# Nanobody substitutions against a bacterial DUF2695 domain-containing protein

The target is a DUF2695 domain-containing protein from bacteria.

Target sequence: MDEKQRKKELTKEFKQKQREAFEQSLPMERVLFEKLFDYLDIKLEENECDDTNKLTREFLTKNKIENNQAVLSWLSENGGYCDCEILANIEEKFD

Starting nanobody, numbered sequentially along the chain: DVQLQASGGGSVQAGGSLRLSCVASQNLSRYNRVGWYRQVPGSQRERVALIFGSHIFYAGSVEGRFTISRDNAKNSIYLQMNNLKPEDSAVYYCRARRFKSYWGQGTQVTVSS

Here is the predicted structure of the unmutated complex.
């Protein structure tokens, strides 16, 4: 195995561990985050973001998420303080 | 579906300026998120600038030097890049998004020291 192949394999392993850590950090199921992003896309097309997480709070209530505060805290720690920041900064982490 | 055509890349000395343009094949006003991303070989594509409704976001490394704008009448997205650094060398891609993302083919920017 040459030097380039070894570096490629180490980089792949590092990225895999990062993805696994991210998945383990999620405060709710991945599918619920995907539904949240779809909800925000629809709502923010109808109305501009008011610089709050109001729409996200509405989603969590409608979907009866048991620990809304843990989800909201996780979102803000990851750069989603408002609904548009959640789409701008957080959705691409799920790519 | 929209097709995006990016242009304006090239070679420039450090400290120089370039203006990137991205032309959409149809009504750009439909897309509430438009942006520019860049990628060097072997790295993840990174967001450089984003217009999201009335909000504008920049990567920290380009803030104060780059300006994104859009002109819906011309179906165009622009990136004015001033005080360019060798670290800004990359392929730059424009993106338009409404639920689904559409990407341009990219334009190469090369900044020599």
């Amino acid at each position: 195995m040459d030097e380039k192949q070894r570096k490629k394999e180490l980089t792949k392993e590092f990225k895999q561990k990062q993805r696994e850590a991210f998945e383990q950090s999620l405060p709710m199921e991945r599918v619920l985050f995907e539904k949240l992003f779809d909800y925000l896309d629809i709502k923010l097309e109808e109305n501009e973001c008011d610089d709050t997480n109001k729409l996200t709070r509405e989603f969590l209530t409608k979907n009866k998420i048991e620990n809304n505060q843990a989800v909201l805290s996780w979102l803000s720690e990851n750069g989603g303080y408002c609904d548009c920041e959640i789409l701008a900064n957080i959705e691409e982490k799920f790519d | 579906d929209v097709q995006l055509q990016a242009s304006g890349g090239g070679s420039v000395q450090a400290g120089g300026s370039l203006r990137l343009s991205c032309v959409a094949s149809q009504n750009l006003s439909r897309y509430n998120r438009v942006g520019w991303y860049r990628q060097v070989p072997g790295s993840q594509r990174e967001r450089v600038a984003l217009i999201f409704g009335s909000h504008i976001f920049y990567a920290g490394s380009v803030e104060g030097r780059f300006t994104i704008s859009r002109d819906n009448a011309k179906n165009s997205i622009y990136l004015q890049m001033n005080n360019l650094k060798p670290e800004d060398s990359a392929v730059y891609y424009c993106r338009a998004r409404r639920f689904k993302s559409y990407w341009g083919q990219g334009t190469q920017v090369t900044v020599s020291s």

All structures and binding changes here are computational predictions, not experimental observations.

## CDR1 and CDR3 near the target's Glu45

Trial 1, N32R in CDR1, leaves computed binding about the same. The binder's Asn32 only grazes the target's Leu44 and Glu45. Arginine reaches further, hydrogen bonding to the Leu44 backbone, lying against Glu45 and forming a salt bridge with Glu48. The added contacts bring no clear gain, and the starting design remains the running best.

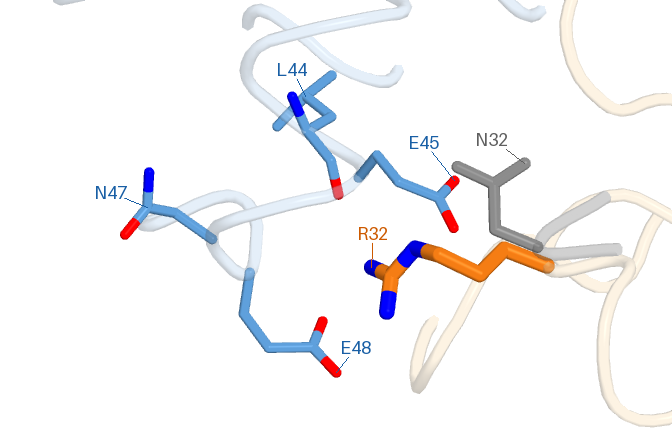
N32R beside target Leu44, Glu45, Asn47 and Glu48, with the old side chain in gray, the new one in orange and target residues in blue. Here and below, any dashes link polar atoms that lie close in one sampled model; the text follows the consensus of the predictions, so the two can differ.

Trial 2 makes F99L in CDR3, and the ranking hardly moves. The binder's Phe99 rests against the target's Asp41 and Ile42. The smaller leucine gives up Ile42 but still touches Asp41 and hydrogen bonds to it through its own backbone. The ring seems dispensable, though the substitution is not kept.

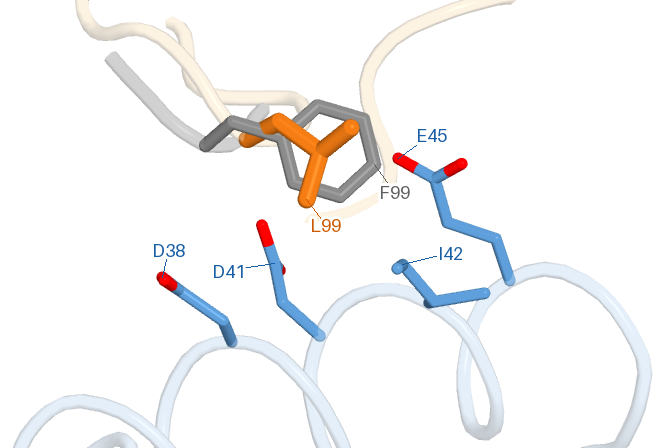
F99L with target Asp38, Asp41, Ile42 and Glu45.

## CDR2 and the neighbouring CDR1

Trial 3, F52L in CDR2, is predicted to bind better. The binder's Phe52 sits against the target's Cys84 and Leu87, and leucine keeps both while adding Ala88. A compact, branched side chain may fit this nonpolar patch more closely than a flat ring.

Elsewhere, binder Arg33 gains a hydrogen bond to the target's Leu87 backbone, binder Tyr37 meets target Glu92, and binder Arg95 pairs with target Asp95. The binder's Ser54 loses its backbone hydrogen bond to target Glu48, and its His55 loses the bond to target Asp51. Leu52 is carried forward.

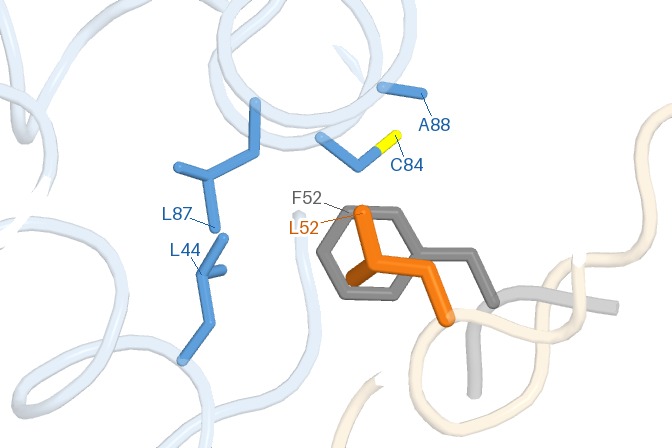
F52L with target Leu44, Cys84, Leu87 and Ala88.

With L28I in CDR1, trial 4 ranks level with the running best. Neither leucine nor isoleucine makes lasting contact with the target. The hydrogen bond from binder Ser54 to target Glu48 disappears at no evident cost. Leu28 stays.

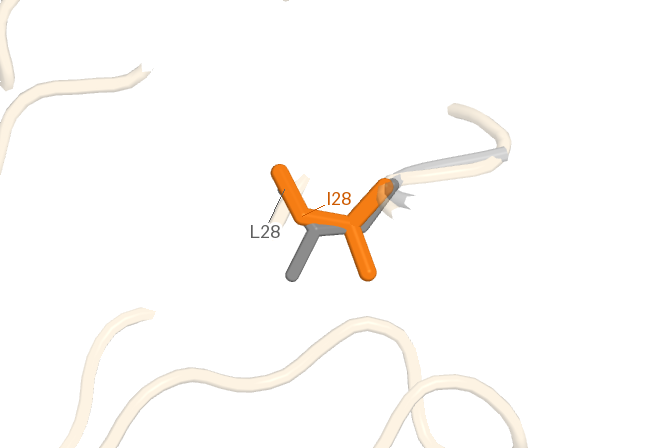
L28I, with no target residue close enough to be drawn.

In trial 5, H55R in CDR2, computed binding goes up. In the running best, the binder's His55 lies against the target's Cys49 and Cys84. Arginine retains Cys84, hydrogen bonds to the Cys49 backbone and forms a salt bridge with Asp51. Its length and positive charge probably suit this acidic loop, outweighing the loss of binder Arg33's hydrogen bond to the target's Leu87 backbone. Arg55 joins Leu52 in the running best.

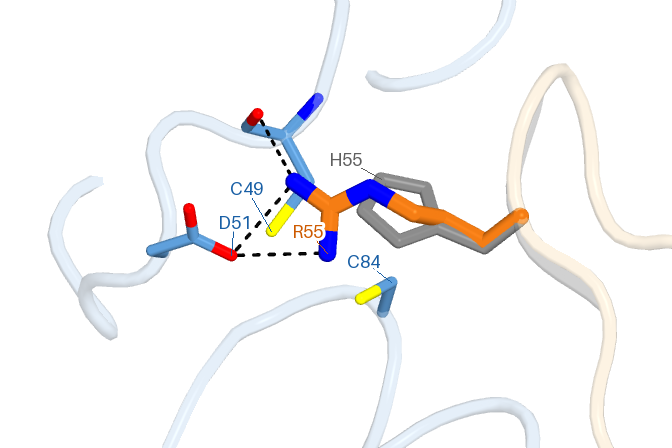
H55R with target Cys49, Asp51 and Cys84.

Trial 6 places N32V in CDR1 and ranks worse. The binder's Asn32 touches the target's Glu45, and valine touches both Glu45 and Leu44. However, binder Phe57 loses contact with target Cys84, and binder Arg98 no longer lies closely against Glu45. Since arginine was tolerated earlier, position 32 may prefer a polar side chain beside this acidic helix. Asn32 is retained.

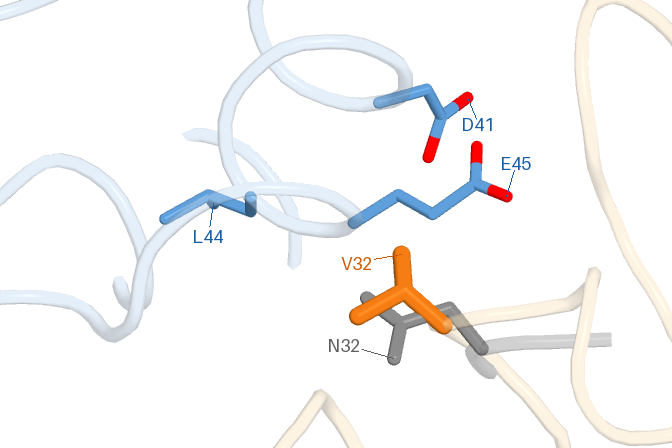
N32V with target Asp41, Leu44 and Glu45.

The CDR2 substitution L52Y, in trial 7, is expected to hurt a great deal. Like the binder's Leu52, tyrosine touches the target's Cys84 and Leu87, but it trades Ala88 for Leu44. Binder Phe57 loses target Cys84, while binder Asn32 shifts from target Glu45 to a hydrogen bond with Asp41. Both aromatics tried here miss Ala88 and fare worse than leucine, suggesting a site with limited room, where a hydroxyl may be an added burden. Leu52 stays.

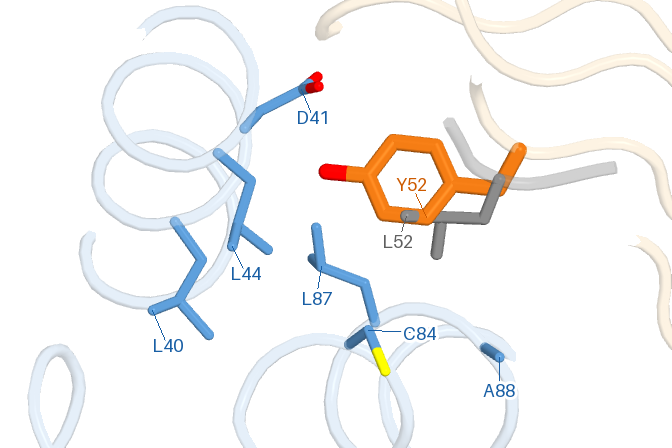
L52Y with target Leu40, Asp41, Leu44, Cys84, Leu87 and Ala88.

## Around the target's acidic side chains

Trial 8 tests R98N in CDR3 and is predicted to bind worse. The binder's Arg98 lies along the target's Glu45 and forms a salt bridge with it, whereas asparagine only brushes Asp41. Neighbouring binder Phe99 also loses its backbone hydrogen bond to Asp41. Asparagine is probably too short to engage Glu45, and Arg98 is kept.

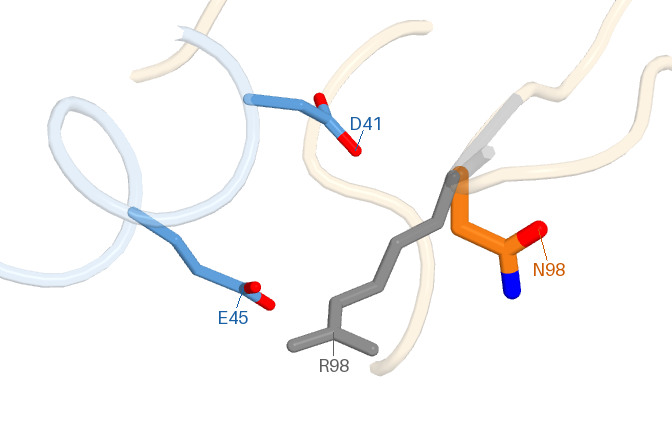
R98N with target Asp41 and Glu45.

Y31F in CDR1 makes no appreciable difference to the prediction in trial 9. Binder residue 31 has no persistent target contact with or without its hydroxyl. The binder's Arg98 sits less closely against the target's Glu45, without apparent penalty. The running best keeps Tyr31.

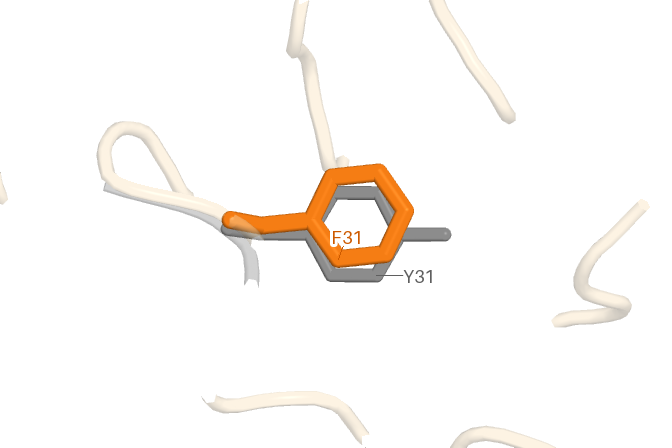
Y31F, with no target residue near enough to appear.

Computed binding goes down in trial 10, with R33H in CDR1. The binder's Arg33 forms salt bridges with the target's Asp41 and Glu91 and touches Leu87; histidine keeps only Leu87. Other binder arginines take over the acids, Arg95 pairing with Glu91 and Arg97 with Asp38 and Asp41. Meanwhile binder Asn32 and Arg98 lose close contact with target Glu45, and binder Tyr37 with target Glu92. Histidine may unsettle the surrounding fit, and it is not adopted.

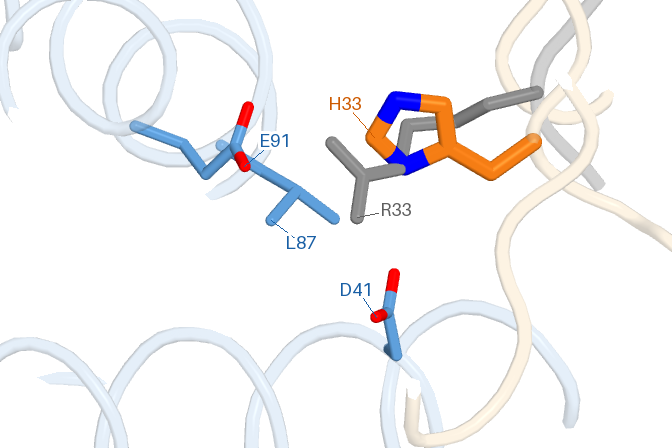
R33H with target Asp41, Leu87 and Glu91.

Trial 11, R55I in CDR2, ranks far worse. Isoleucine still touches the target's Cys84 but can make neither arginine's salt bridge with Asp51 nor its hydrogen bond to the Cys49 backbone. Binder Arg98 also loosens against target Glu45. The binder's Asn32, Arg33 and Arg47 gain contacts with the target's Asp41, Leu87 and Ala88 respectively, yet these apparently cannot replace the polar grip on the loop. Arg55 remains.

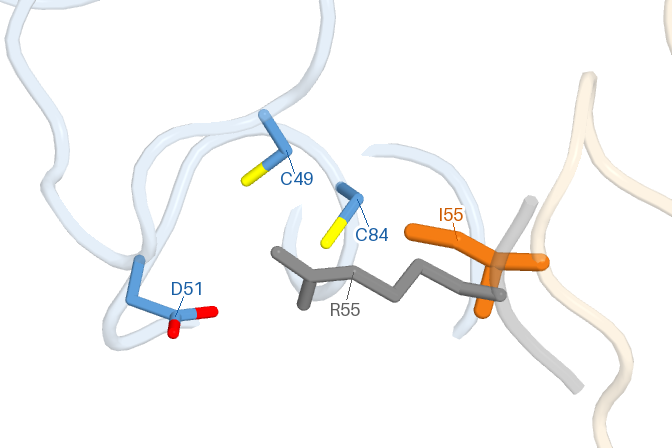
R55I with target Cys49, Asp51 and Cys84.

S54R, also in CDR2, is expected neither to help nor to hurt in trial 12. The binder's Ser54 hydrogen bonds to the target's Glu48, while arginine lies against that residue and forms a salt bridge. Water may compete for this charge pair, leaving it worth little more than the hydrogen bond. Ser54 stays.

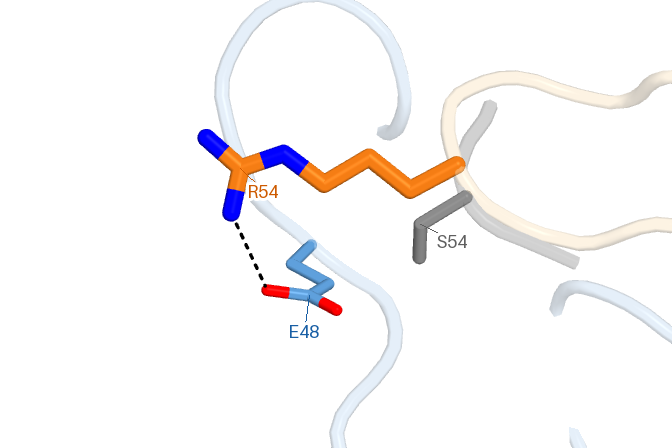
S54R with target Glu48.

Trial 13 makes R33T in CDR1 and ranks about the same as the running best. Threonine gives up the binder's Arg33 contacts with the target's Asp41, Glu91 and Leu87, and binder Phe57 loses target Cys84. Binder Arg95 and Arg97 pick up Glu91 and Asp41 respectively, which may compensate. Histidine prompted similar replacements, so the lost salt bridges alone cannot explain its penalty. Unlike histidine, threonine preserves the surrounding contacts with Glu45 and Glu92. Arg33 is retained.

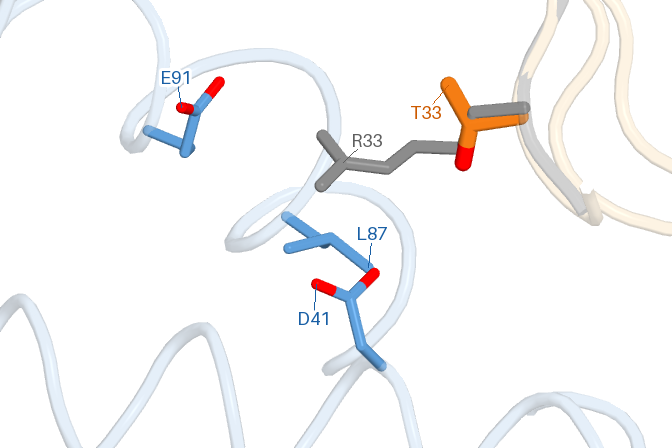
R33T with target Asp41, Leu87 and Glu91.

With R55Y in CDR2, trial 14 is predicted to bind much worse. Tyrosine rests against the target's Cys49 but loses arginine's hydrogen bond to that backbone, the salt bridge with Asp51 and the contact with Cys84. Binder Phe57 also leaves Cys84. Histidine, isoleucine and tyrosine all trail arginine, which points to a need for reach and positive charge. Arg55 is kept.

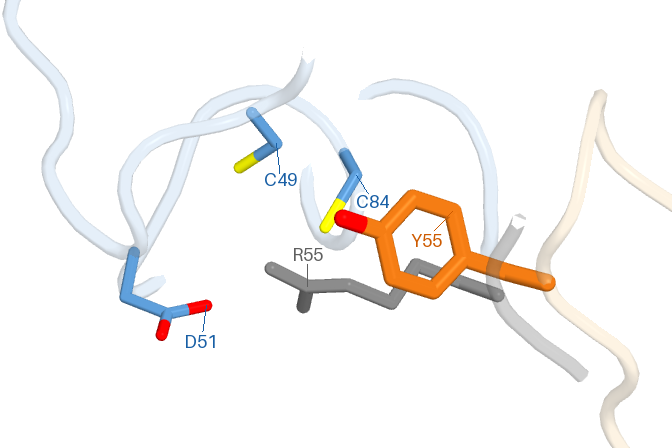
R55Y with target Cys49, Asp51 and Cys84.

## CDR3 and the face around the target's Ala88

Trial 15, S101G in CDR3, is expected to help. Neither serine nor glycine holds a contact with the target, so local contacts do not explain the result. Elsewhere, binder Asn32 gains a hydrogen bond to target Asp41, binder Arg33 regains its bond to the target's Leu87 backbone, and binder Arg97 pairs with target Asp95. Glycine's backbone freedom may let CDR3 settle more favorably. Gly101 is carried forward with Leu52 and Arg55.

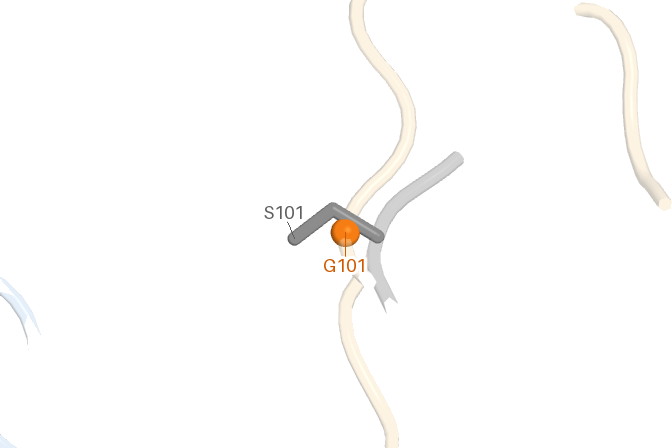
S101G, with no target residue close enough to be shown.

In trial 16, L50E in CDR2 sends computed binding sharply down. The binder's Leu50 covers the target's Ala88, which glutamate scarcely reaches. Binder Phe57 gains contact with target Glu85, but binder Tyr37 loses target Glu92, binder Arg95 loses its salt bridge with target Asp95, and binder Arg97 loosens against target Glu91. A negative charge is probably costly on a nonpolar spot surrounded by acids. Leu50 stays.

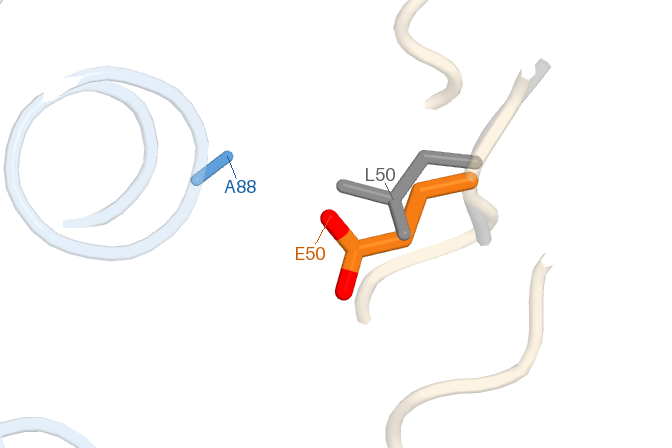
L50E with target Ala88.

The ranking is essentially unchanged by F57W, the CDR2 substitution in trial 17. The binder's Phe57 lies against the target's Cys84 and Ala88, and tryptophan does likewise. There seems to be room for the larger ring but nothing more for it to gain, so Phe57 remains.

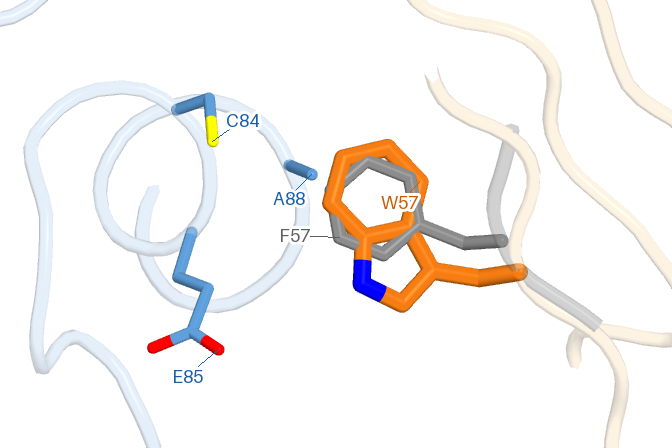
F57W with target Cys84, Glu85 and Ala88.

Trial 18 repeats R33H in CDR1, now alongside Gly101, and ranks far worse. Histidine touches the target's Leu87 but lacks arginine's hydrogen bond to that backbone and its salt bridges with Asp41 and Glu91. Binder Arg95 again takes up Glu91, and binder Arg97 takes up Asp38 and Asp41. Contacts also vanish between binder Asn32 and target Asp41, binder Tyr37 and target Glu92, and binder Arg97 and target Asp95. Histidine thus undoes the contacts that arrived with Gly101, which may explain the larger penalty. Arg33 stays.

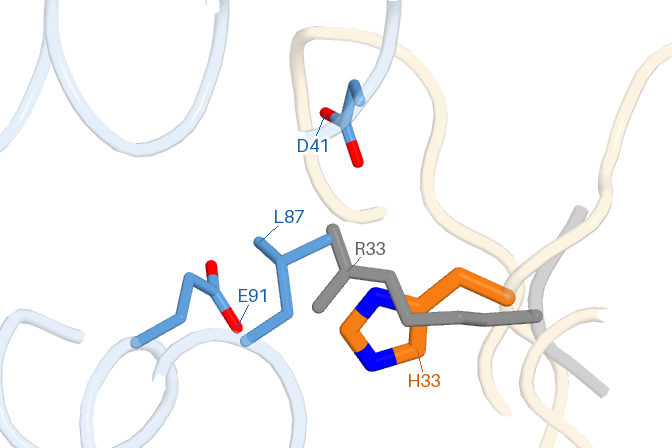
R33H in the Gly101 design, with target Asp41, Leu87 and Glu91.

Trial 19, R98Y in CDR3, is predicted to bind about as well as the running best. In place of the binder's Arg98 salt bridge with target Glu45, tyrosine hydrogen bonds to Glu45 and lies against both it and Asp41. Taken with the asparagine result, this suggests that reaching Glu45 matters more than carrying a charge. The substitution is not adopted.

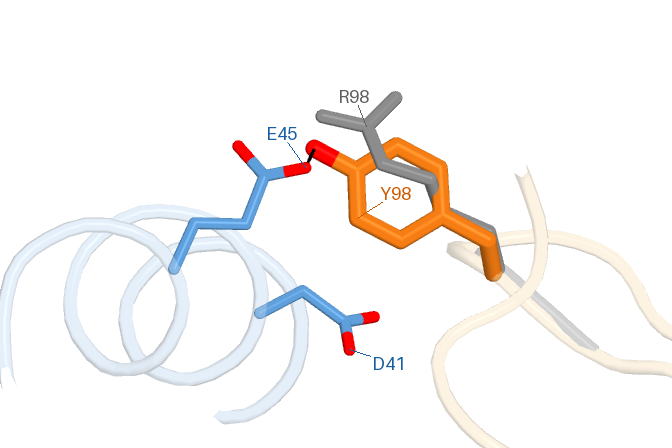
R98Y with target Asp41 and Glu45.

## The interface as a whole

The best design overall comes from trial 15 and carries F52L, H55R and S101G. It ranks far better than the starting nanobody, and its interface is predicted with confidence.

Final sequence: DVQLQASGGGSVQAGGSLRLSCVASQNLSRYNRVGWYRQVPGSQRERVALILGSRIFYAGSVEGRFTISRDNAKNSIYLQMNNLKPEDSAVYYCRARRFKGYWGQGTQVTVSS

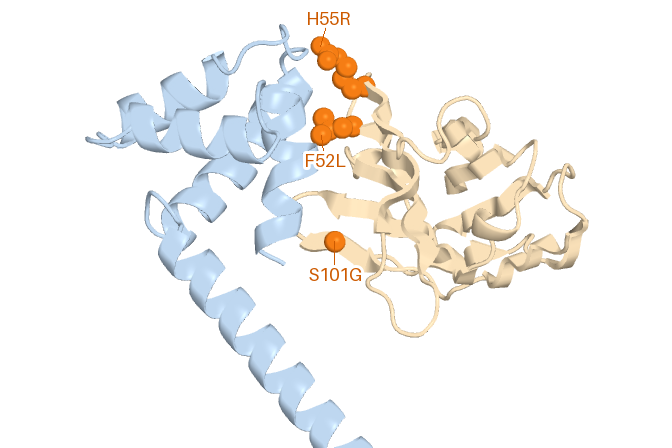
The final complex, with the target in pale blue, the binder in pale orange and the side chains that differ from the start as orange spheres.

The predictions favor a binder that covers the target's nonpolar Cys84, Leu87 and Ala88 patch and meets the surrounding acids with long polar side chains. On the binder, that means leucines at 50 and 52, an aromatic at 57, and above all arginine at 55, reaching the target's Asp51 and Cys49 backbone. Position 98 appears to need a side chain that can bond to target Glu45, and glycine is favored over serine at 101.

Binder Arg33, Arg95 and Arg97 share the target's Asp41, Glu91 and Asp95 with some apparent redundancy. Binder Phe99 covers the target's helix around Asp41, where leucine also serves. The framework's Tyr37 and Arg47, never varied, engage target Glu92, with Arg47 also bonding to Asn89 and the Ala88 backbone.

Extra arginines at binder positions 32 and 54 bring no predicted gain. The predictions argue against glutamate at 50, aromatics at 52, uncharged replacements at 55, histidine at 33, valine at 32 and a side chain as short as asparagine at 98.